How do you grip a protein surface that mixes water-loving acidic side chains with the small, nonpolar rings of prolines? Charged groups are costly to bury without a partner, while prolines offer only modest patches to pack against. That is the problem at this site on metallo-beta-lactamase domain-containing protein 1 from Xenopus laevis, and the candidate is a helical minibinder of 70 residues. All the structures and binding effects here are computed, and none has been measured.

The target sequence: MASLQANATSSLQYQTAPLESSHIPGSPHSVHVLLEGYSKDVGGDLFQADGSVTLIQGPLTVLVDTAGPWSRDSLLQSLQNQGVAPADVTHVICTHGHSDHVGNLNLFSHAEILVSYDLWRNGYYVAHDFRAGVPYVLPGGEGLEVVATPGHTGSDISLLVPGTSLGTVVVAGDLFEREGDGDSWQPLSEDPERQEDSRAAILKVADVIIPGHGPPFRVIKHGQLAQQETKNN

The starting binder: SRAEEFEKSARLLERILRNMQQGLQNELVDIRRYNQGASPEELAAMEQAAIEKYGASMARYVQKFVDKFA

Predicted starting complex, target first:
């Protein structure tokens, strides 16, 4: 189970609520969910699934995840609806290396590319200390950070987008399967106790989470921190 | 029903344990890949620590299942 430290930080109370819009204005970057991820149990231990695809626009044009190979035409259409050609994408960030998240990476071979902890930039793989917990601050991104959020795989990453109209948006991939996923993420996890730590860390900083297989949702810290209210008595 | 809950929970536990076994195998590969300068003793210690971590985690999930249906 999660460590004692994670349990102490989970004394923060929060609620979630659906986000009804796929577009979150922001400065210097806005966020737009191009393809909403899904997962459907179709019986016989079979699932249909695809990963969420999110566009971050501002000084950089960042695509987080690329869906599965079967969604190529939908991905291209959704980019076109936003006036974005594949060549306009400056960065691709794949939260982890499963096929429903990296399936169209080849369309963006010109971009800076992250797949989990693998960073490719300007023709070279570049070392970065994700395993030591060091955030990768995107050059020219004016606050965009990639952080390690391991557990679903050993090397999942998430993108933090500050400055939006709803606060900090975290594009989290399969760290969260969907709003209200309860325990359903656990059988999909390589290290569930580590994933619990990563989930707790993201809940502390996110105002909106874009999950891997569902619509975006807000994180609302209501009823406030008990520590703060107790101290002000 | 309780019998249906037991079967569903057992299948979920099986999936959890199977994925954790894959996680352990992946971590053992990473230990060797990213610690090529370590001595054999250091590698063995890292591998043993990973085995113990995953073993303890698996045991906790089994115990949660046992406690639910005891």
């Amino acid at each position: 189970m999660a460590s004692l430290q994670a349990n102490a930080t989970s004394s923060l109370q929060y609620q979630t609520a659906p986000l009804e819009s796929s577009h979150i204005p922001g400065s210097p970057h806005s966020v737009h969910v191009l393809l909403e991820g899904y997962s459907k149990d179709v019986g016989g231990d079979l699932f249909q699934a695809d990963g969420s695809v999110t566009l971050i626009q501002g000084p950089l044009t960042v695509l987080v995840d690329t869906a599965g190979p079967w969604s190529r035409d939908s991905l291209l259409q959704s980019l076109q609806n936003q006036g974005v050609a594949p060549a306009d994408v400056t960065h691709v960030i794949c939260t982890h290396g499963h096929s429903d998240h990296v399936g169209n990476l080849n369309l963006f071979s010109h971009a800076e590319i992250l797949v989990s902890y693998d960073l490719w930039r300007n023709g070279y793989y570049v070392a970065h200390d994700f395993r030591a917990g060091v955030p990768y601050v995107l050059p020219g991104g004016e606050g965009l950070e990639v952080v390690a959020t391991p557990g679903h795989t050993g090397s999942d990453i998430s993108l933090l987008v500050p400055g939006t109209s709803l606060g900090t948006v975290v594009v989290a991939g399969d760290l969260f399967e969907r709003e209200g996923d309860g325990d359903s993420w656990q059988p999909l996890s390589e290290d569930p106790e580590r994933q619990e730590d990563s989930r707790a860390a993201i809940l502390k900083v996110a105002d909106v989470i874009i999950p891997g297989h569902g619509p975006p949702f807000r994180v609302i810290k209501h009823g406030q921190l008990a520590q703060q209210e107790t101290k002000n008595n | 029903s309780r019998a249906e809950e037991f079967e569903k929970s057992a299948r979920l536990l099986e999936r959890i344990l199977r994925n954790m076994q894959q996680g352990l195998q992946n971590e053992l590969v990473d230990i060797r890949r990213y610690n090529q300068g370590a001595s054999p003793e250091e590698l063995a210690a890292m591998e043993q620590a990973a085995i113990e971590k995953y073993g303890a985690s698996m045991a906790r999930y089994v115990q949660k299942f046992v406690d639910k249906f005891a």

In the starting model, the binder's first helix lies along the target's stretch from Gln186 to Pro192 and reaches out to Arg131. Its second helix meets target Gln186, Asp191, Pro192 and Glu193. Each variant makes one change to the best design so far, initially this starting binder.

Say we change Lys64 to Arg in the binder's second helix: gain, loss, or no real change in binding?

Prediction: No real change, so Lys64 stays. The lysine has no steady partner, and arginine only grazes target Glu193. New contacts appear elsewhere, including salt bridges from binder Arg11 to target Asp45 and binder Asp30 to target Arg131, but they bring no net benefit.

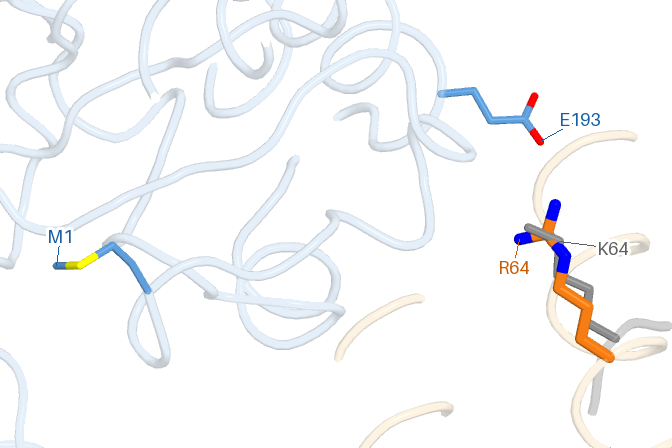
Lys64 to Arg, with the old side chain gray, the new one orange, and target Met1 and Glu193 blue. Throughout, dashed lines are the polar contacts of just the one model drawn; the text goes by what most predictions agree on, which may be fewer bonds.

Does changing Ile16 to Glu, in the binder's first helix, favor or disfavor binding?

Prediction: It strongly disfavors binding. Isoleucine rests against target Gln186 and Pro187, whereas the glutamate variant has no reliable placement on the target. The likely problem is a charge pushed into a packed spot on an already acidic surface.

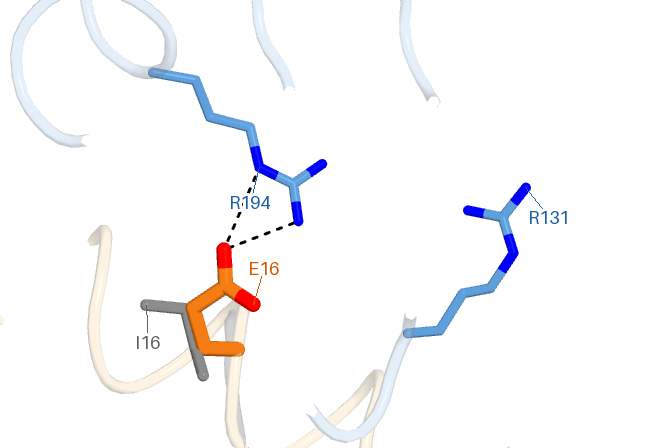
Ile16 to Glu, with the old binder laid onto the new pose and target Arg131 and Arg194 drawn.

Would the Ile16 to Leu variant outcompete the best design so far?

Prediction: No, it would plausibly lose by a little. Leucine keeps the packing against target Gln186 and Pro187, and binder Arg11 and Arg15 even pick up contacts. The contacts don't explain the slip, though leucine's different branching may fit less comfortably.

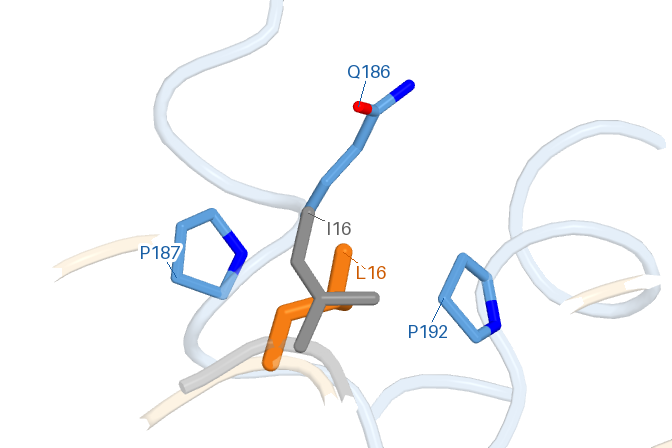
Ile16 to Leu, shown with target Gln186, Pro187 and Pro192.

Does changing Tyr61 to Arg, in the binder's second helix, weaken the interaction?

Prediction: Yes, it weakens it. Tyrosine lies against both Gln186 and Pro192 of the target. Arginine still touches Pro192 but trades the packing on Gln186 for a hydrogen bond, and binder Lys53 ends up near the like charge of target Arg194. A flexible chain seems a poor substitute for the broad ring.

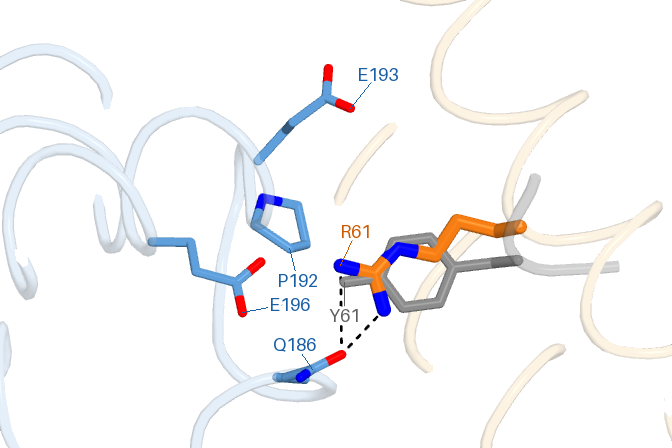
Tyr61 to Arg, shown with target Gln186, Pro192, Glu193 and Glu196.

Does changing Gly23 to Arg, in the binder's first helix, enhance binding?

Prediction: No, it reduces binding sharply. Glycine just brushes target Glu190, so a positive charge might look attractive, yet the variant finds no convincing way to dock. The helix probably passes too close to the target to leave room for a long side chain.

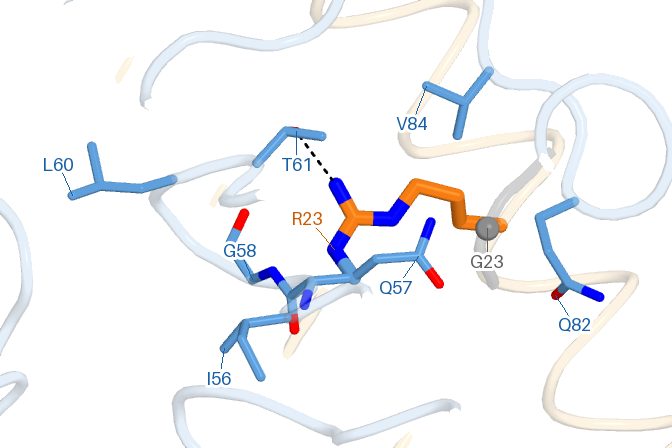
Gly23 to Arg, with the old binder overlaid on the new pose and target residues including Ile56, Gln57 and Leu60.

What about Gly23 to Lys: good idea or bad idea for binding?

Prediction: Bad idea, as binding drops steeply. Glycine's light touch on target Glu190 again gives way to an uncertain docking. Lysine has a smaller tip than arginine but is still long, which supports the idea that space is tight here.

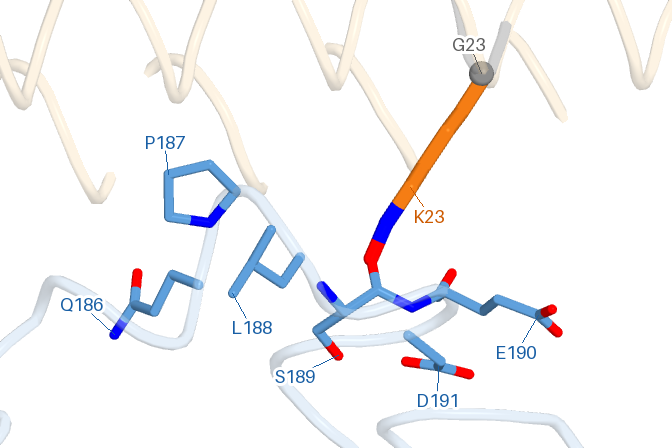
Gly23 to Lys, with the old binder overlaid on the new pose and target Gln186 through Asp191.

Suppose we change Arg15 to Val in the binder's first helix: gain, loss, or no real change?

Prediction: A loss. Both side chains pack against target Pro187, but with valine the binder shifts. Binder Asn19 moves its hydrogen bond from the backbone of target Pro187 to that of Ser189, and binder Asn26 lets go of target Glu190. A new salt bridge from binder Glu27 to target Arg194 apparently does not compensate.

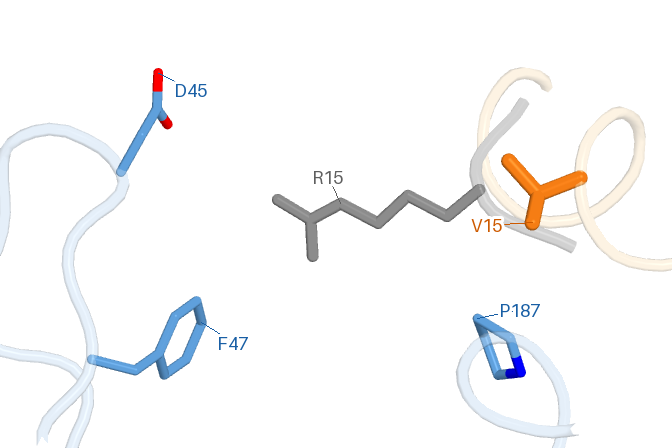
Arg15 to Val, shown with target Asp45, Phe47 and Pro187.

Is binding favored or disfavored by changing the binder's Ile16 to Ala?

Prediction: Neither, and Ile16 stays. Alanine still touches target Pro187 but no longer reaches Gln186. Binder Arg11 and Arg15 gain contacts with target Asp45 and Phe47, while the second helix loses contacts with target Pro192 and Glu193. These may cancel out, and nonpolar character seems to matter more than size at this position.

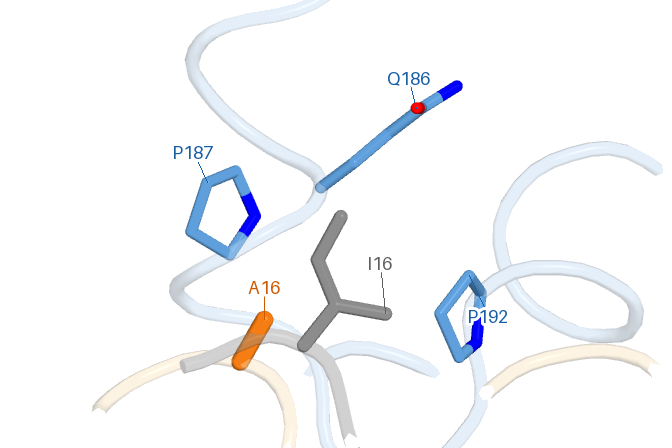
Ile16 to Ala, shown with target Gln186, Pro187 and Pro192.

Would the Tyr61 to His variant beat the best design so far to the target?

Prediction: No, it would plausibly lose by a wide margin. Tyrosine covers target Gln186 and Pro192, but with histidine the binder's position becomes doubtful. An aromatic ring alone appears insufficient, perhaps because this one is smaller and more polar.

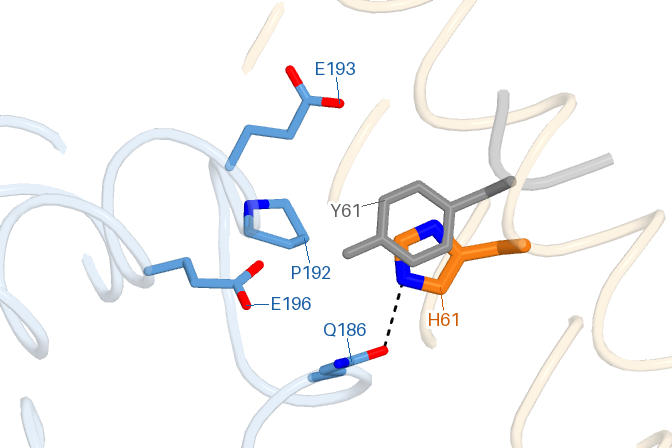
Tyr61 to His, shown with target Gln186, Pro192, Glu193 and Glu196.

Does changing Asn26 to Lys, in the binder's first helix, loosen the interaction?

Prediction: Yes, severely. Asparagine donates a hydrogen bond to target Glu190. Lysine could in principle pair with that acid, but no dependable complex emerges, which suggests that asparagine's short reach and geometry count for more than an opposite charge.

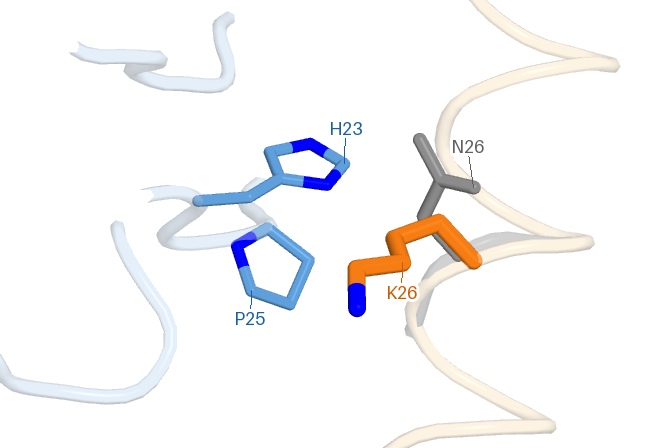
Asn26 to Lys, with the old binder laid onto the new pose and target His23 and Pro25 drawn.

Does changing Asn19 to Tyr, also in the first helix, improve binding?

Prediction: No, it greatly reduces binding. Asparagine hydrogen bonds to the backbone of target Pro187, and with tyrosine the binder has no well-defined seat. Reaching a backbone with a short amide takes a close approach, which a bulky ring probably blocks.

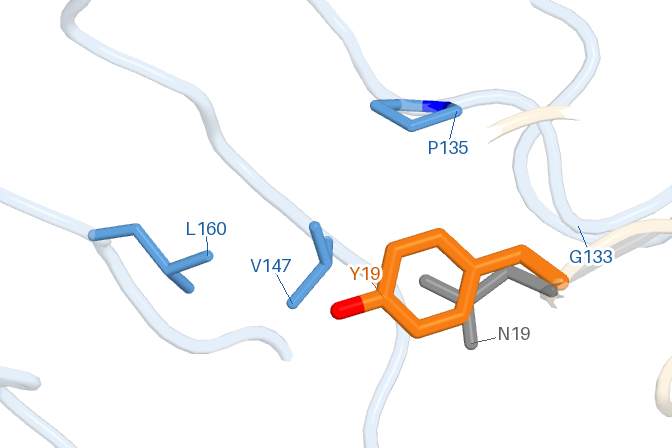
Asn19 to Tyr, with the old binder overlaid on the new pose and target Gly133, Pro135, Val147 and Leu160.

Is changing Met20 to Ser, next along the same helix, a good or bad idea for binding?

Prediction: A bad one, with a large drop. Methionine lies against target Pro192, while the serine variant cannot be placed with confidence. Short, polar serine presumably fails to cover the proline ring as a long nonpolar chain does.

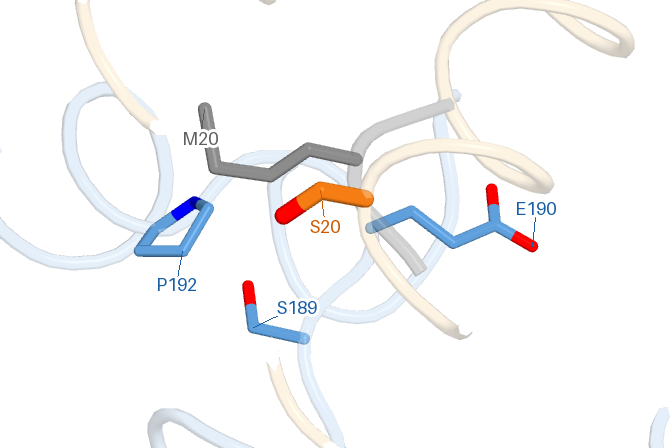
Met20 to Ser, shown with target Ser189, Glu190 and Pro192.

Say we change the binder's Lys64 to Ile: gain, loss, or no real change?

Prediction: A large loss. Lysine makes no lasting contact with the target, yet isoleucine leaves the docking unresolved, so direct contacts offer no explanation. Since arginine is tolerated, positive charge here may help at a distance from the acidic surface.

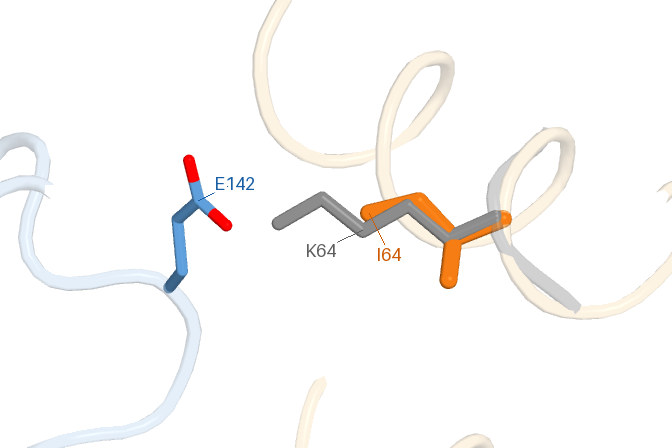
Lys64 to Ile, with the old binder laid onto the new pose and target Glu142 drawn.

Does changing the binder's Asn19 to Phe work for or against binding?

Prediction: Heavily against it. Phenylalanine's side chain cannot make asparagine's hydrogen bond to the backbone of target Pro187, and no trustworthy arrangement takes its place. Together with the tyrosine result, this points to a need for a small polar group.

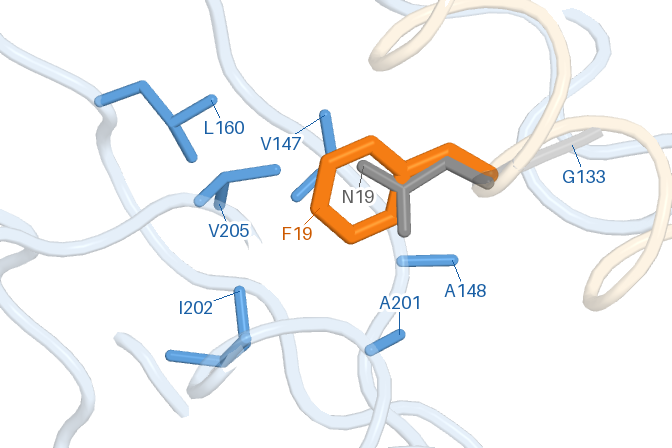
Asn19 to Phe, with the old binder overlaid on the new pose and target residues including Val147, Leu160 and Ile202.

Would changing Asp30 to Glu, in the first helix, let the binder outcompete the best design so far?

Prediction: Yes, plausibly it would. Aspartate hardly reaches target Arg131, whereas glutamate forms a salt bridge with it. The charge is the same, so the extra methylene group likely supplies the missing reach. This variant becomes the best design so far, and Glu30 is carried forward.

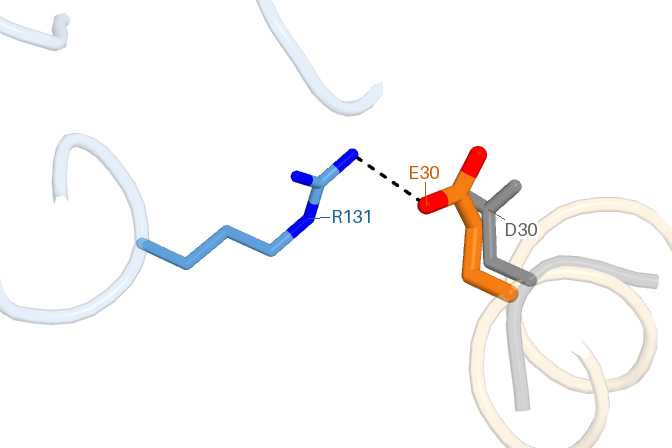
Asp30 to Glu, shown with target Arg131.

With Glu30 in place, does changing Leu12 to Lys in the binder's first helix weaken the interaction?

Prediction: No, the interaction tightens. Leucine packs against target Pro187, and lysine keeps that contact while adding a salt bridge to Asp183 in a target loop. Its hydrocarbon stem seems to do leucine's job while its charged tip reaches the acid. Lys12 is kept alongside Glu30.

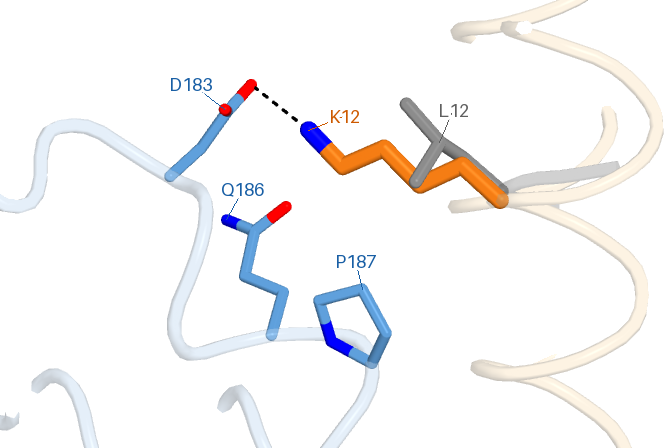
Leu12 to Lys, shown with target Asp183, Gln186 and Pro187.

On that background, does changing Tyr34 to Arg in the binder's first helix enhance binding?

Prediction: Yes, slightly, and the change is kept. Both side chains lie against target Arg131, though arginine brings a like charge close. Elsewhere, binder Arg15 loses its packing on target Pro187, and binder Glu27 no longer sits near the like charge of target Asp191. Arginines can stack, and easing that acidic repulsion may help, but the contacts do not settle the cause.

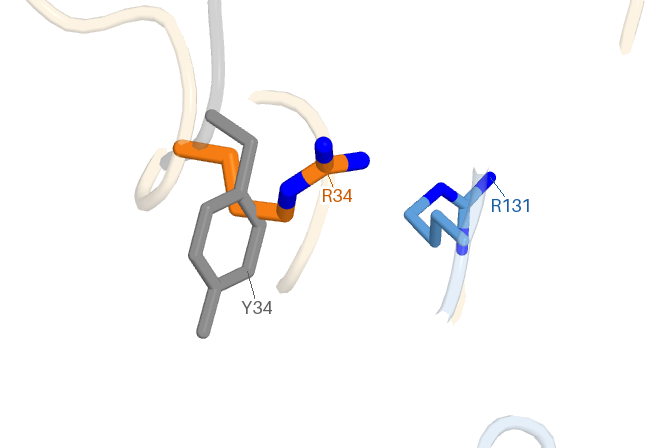
Tyr34 to Arg, shown with target Arg131.

The best design overall combines Asp30 to Glu, Leu12 to Lys and Tyr34 to Arg. It is predicted to bind far better than the starting binder, with moderate confidence in the modelled interface.

Its sequence: SRAEEFEKSARKLERILRNMQQGLQNELVEIRRRNQGASPEELAAMEQAAIEKYGASMARYVQKFVDKFA

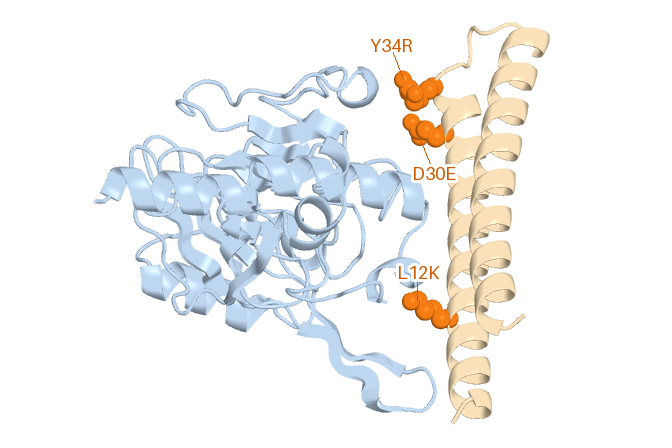
The whole final complex, with the target pale blue, the binder pale orange, and side chains that differ from the start as orange spheres.

So what does this target want from a binder? At the center, the predictions favor covering its prolines: a nonpolar residue at binder position 16 against target Pro187, where alanine does about as well as isoleucine, and binder Met20 and Tyr61 against target Pro192. They also favor short amides for the close hydrogen bonds, with binder Asn19 meeting the target backbone at Pro187 and Leu188 in the final model, and binder Asn26 meeting target Glu190.

Around that center, the predictions favor charges long enough to reach a partner. Binder Lys12 pairs with target Asp183, while binder Lys53 and Arg60, which no variant tests, pair with target Asp191 and Glu193. Near target Arg131, glutamate is preferred at binder position 30 and, narrowly, arginine at 34, although the Glu30 salt bridge is not among the final model's contacts. Binder Arg15 and a positive residue at 64 look worth keeping.

The changes to avoid, by these predictions, are an acid at binder position 16, aromatic rings at 19, serine at 20, and histidine or arginine at 61. Long positive side chains at 23 and lysine at 26 also fare badly, so even on this acidic surface an added charge seems to help only where the side chain fits.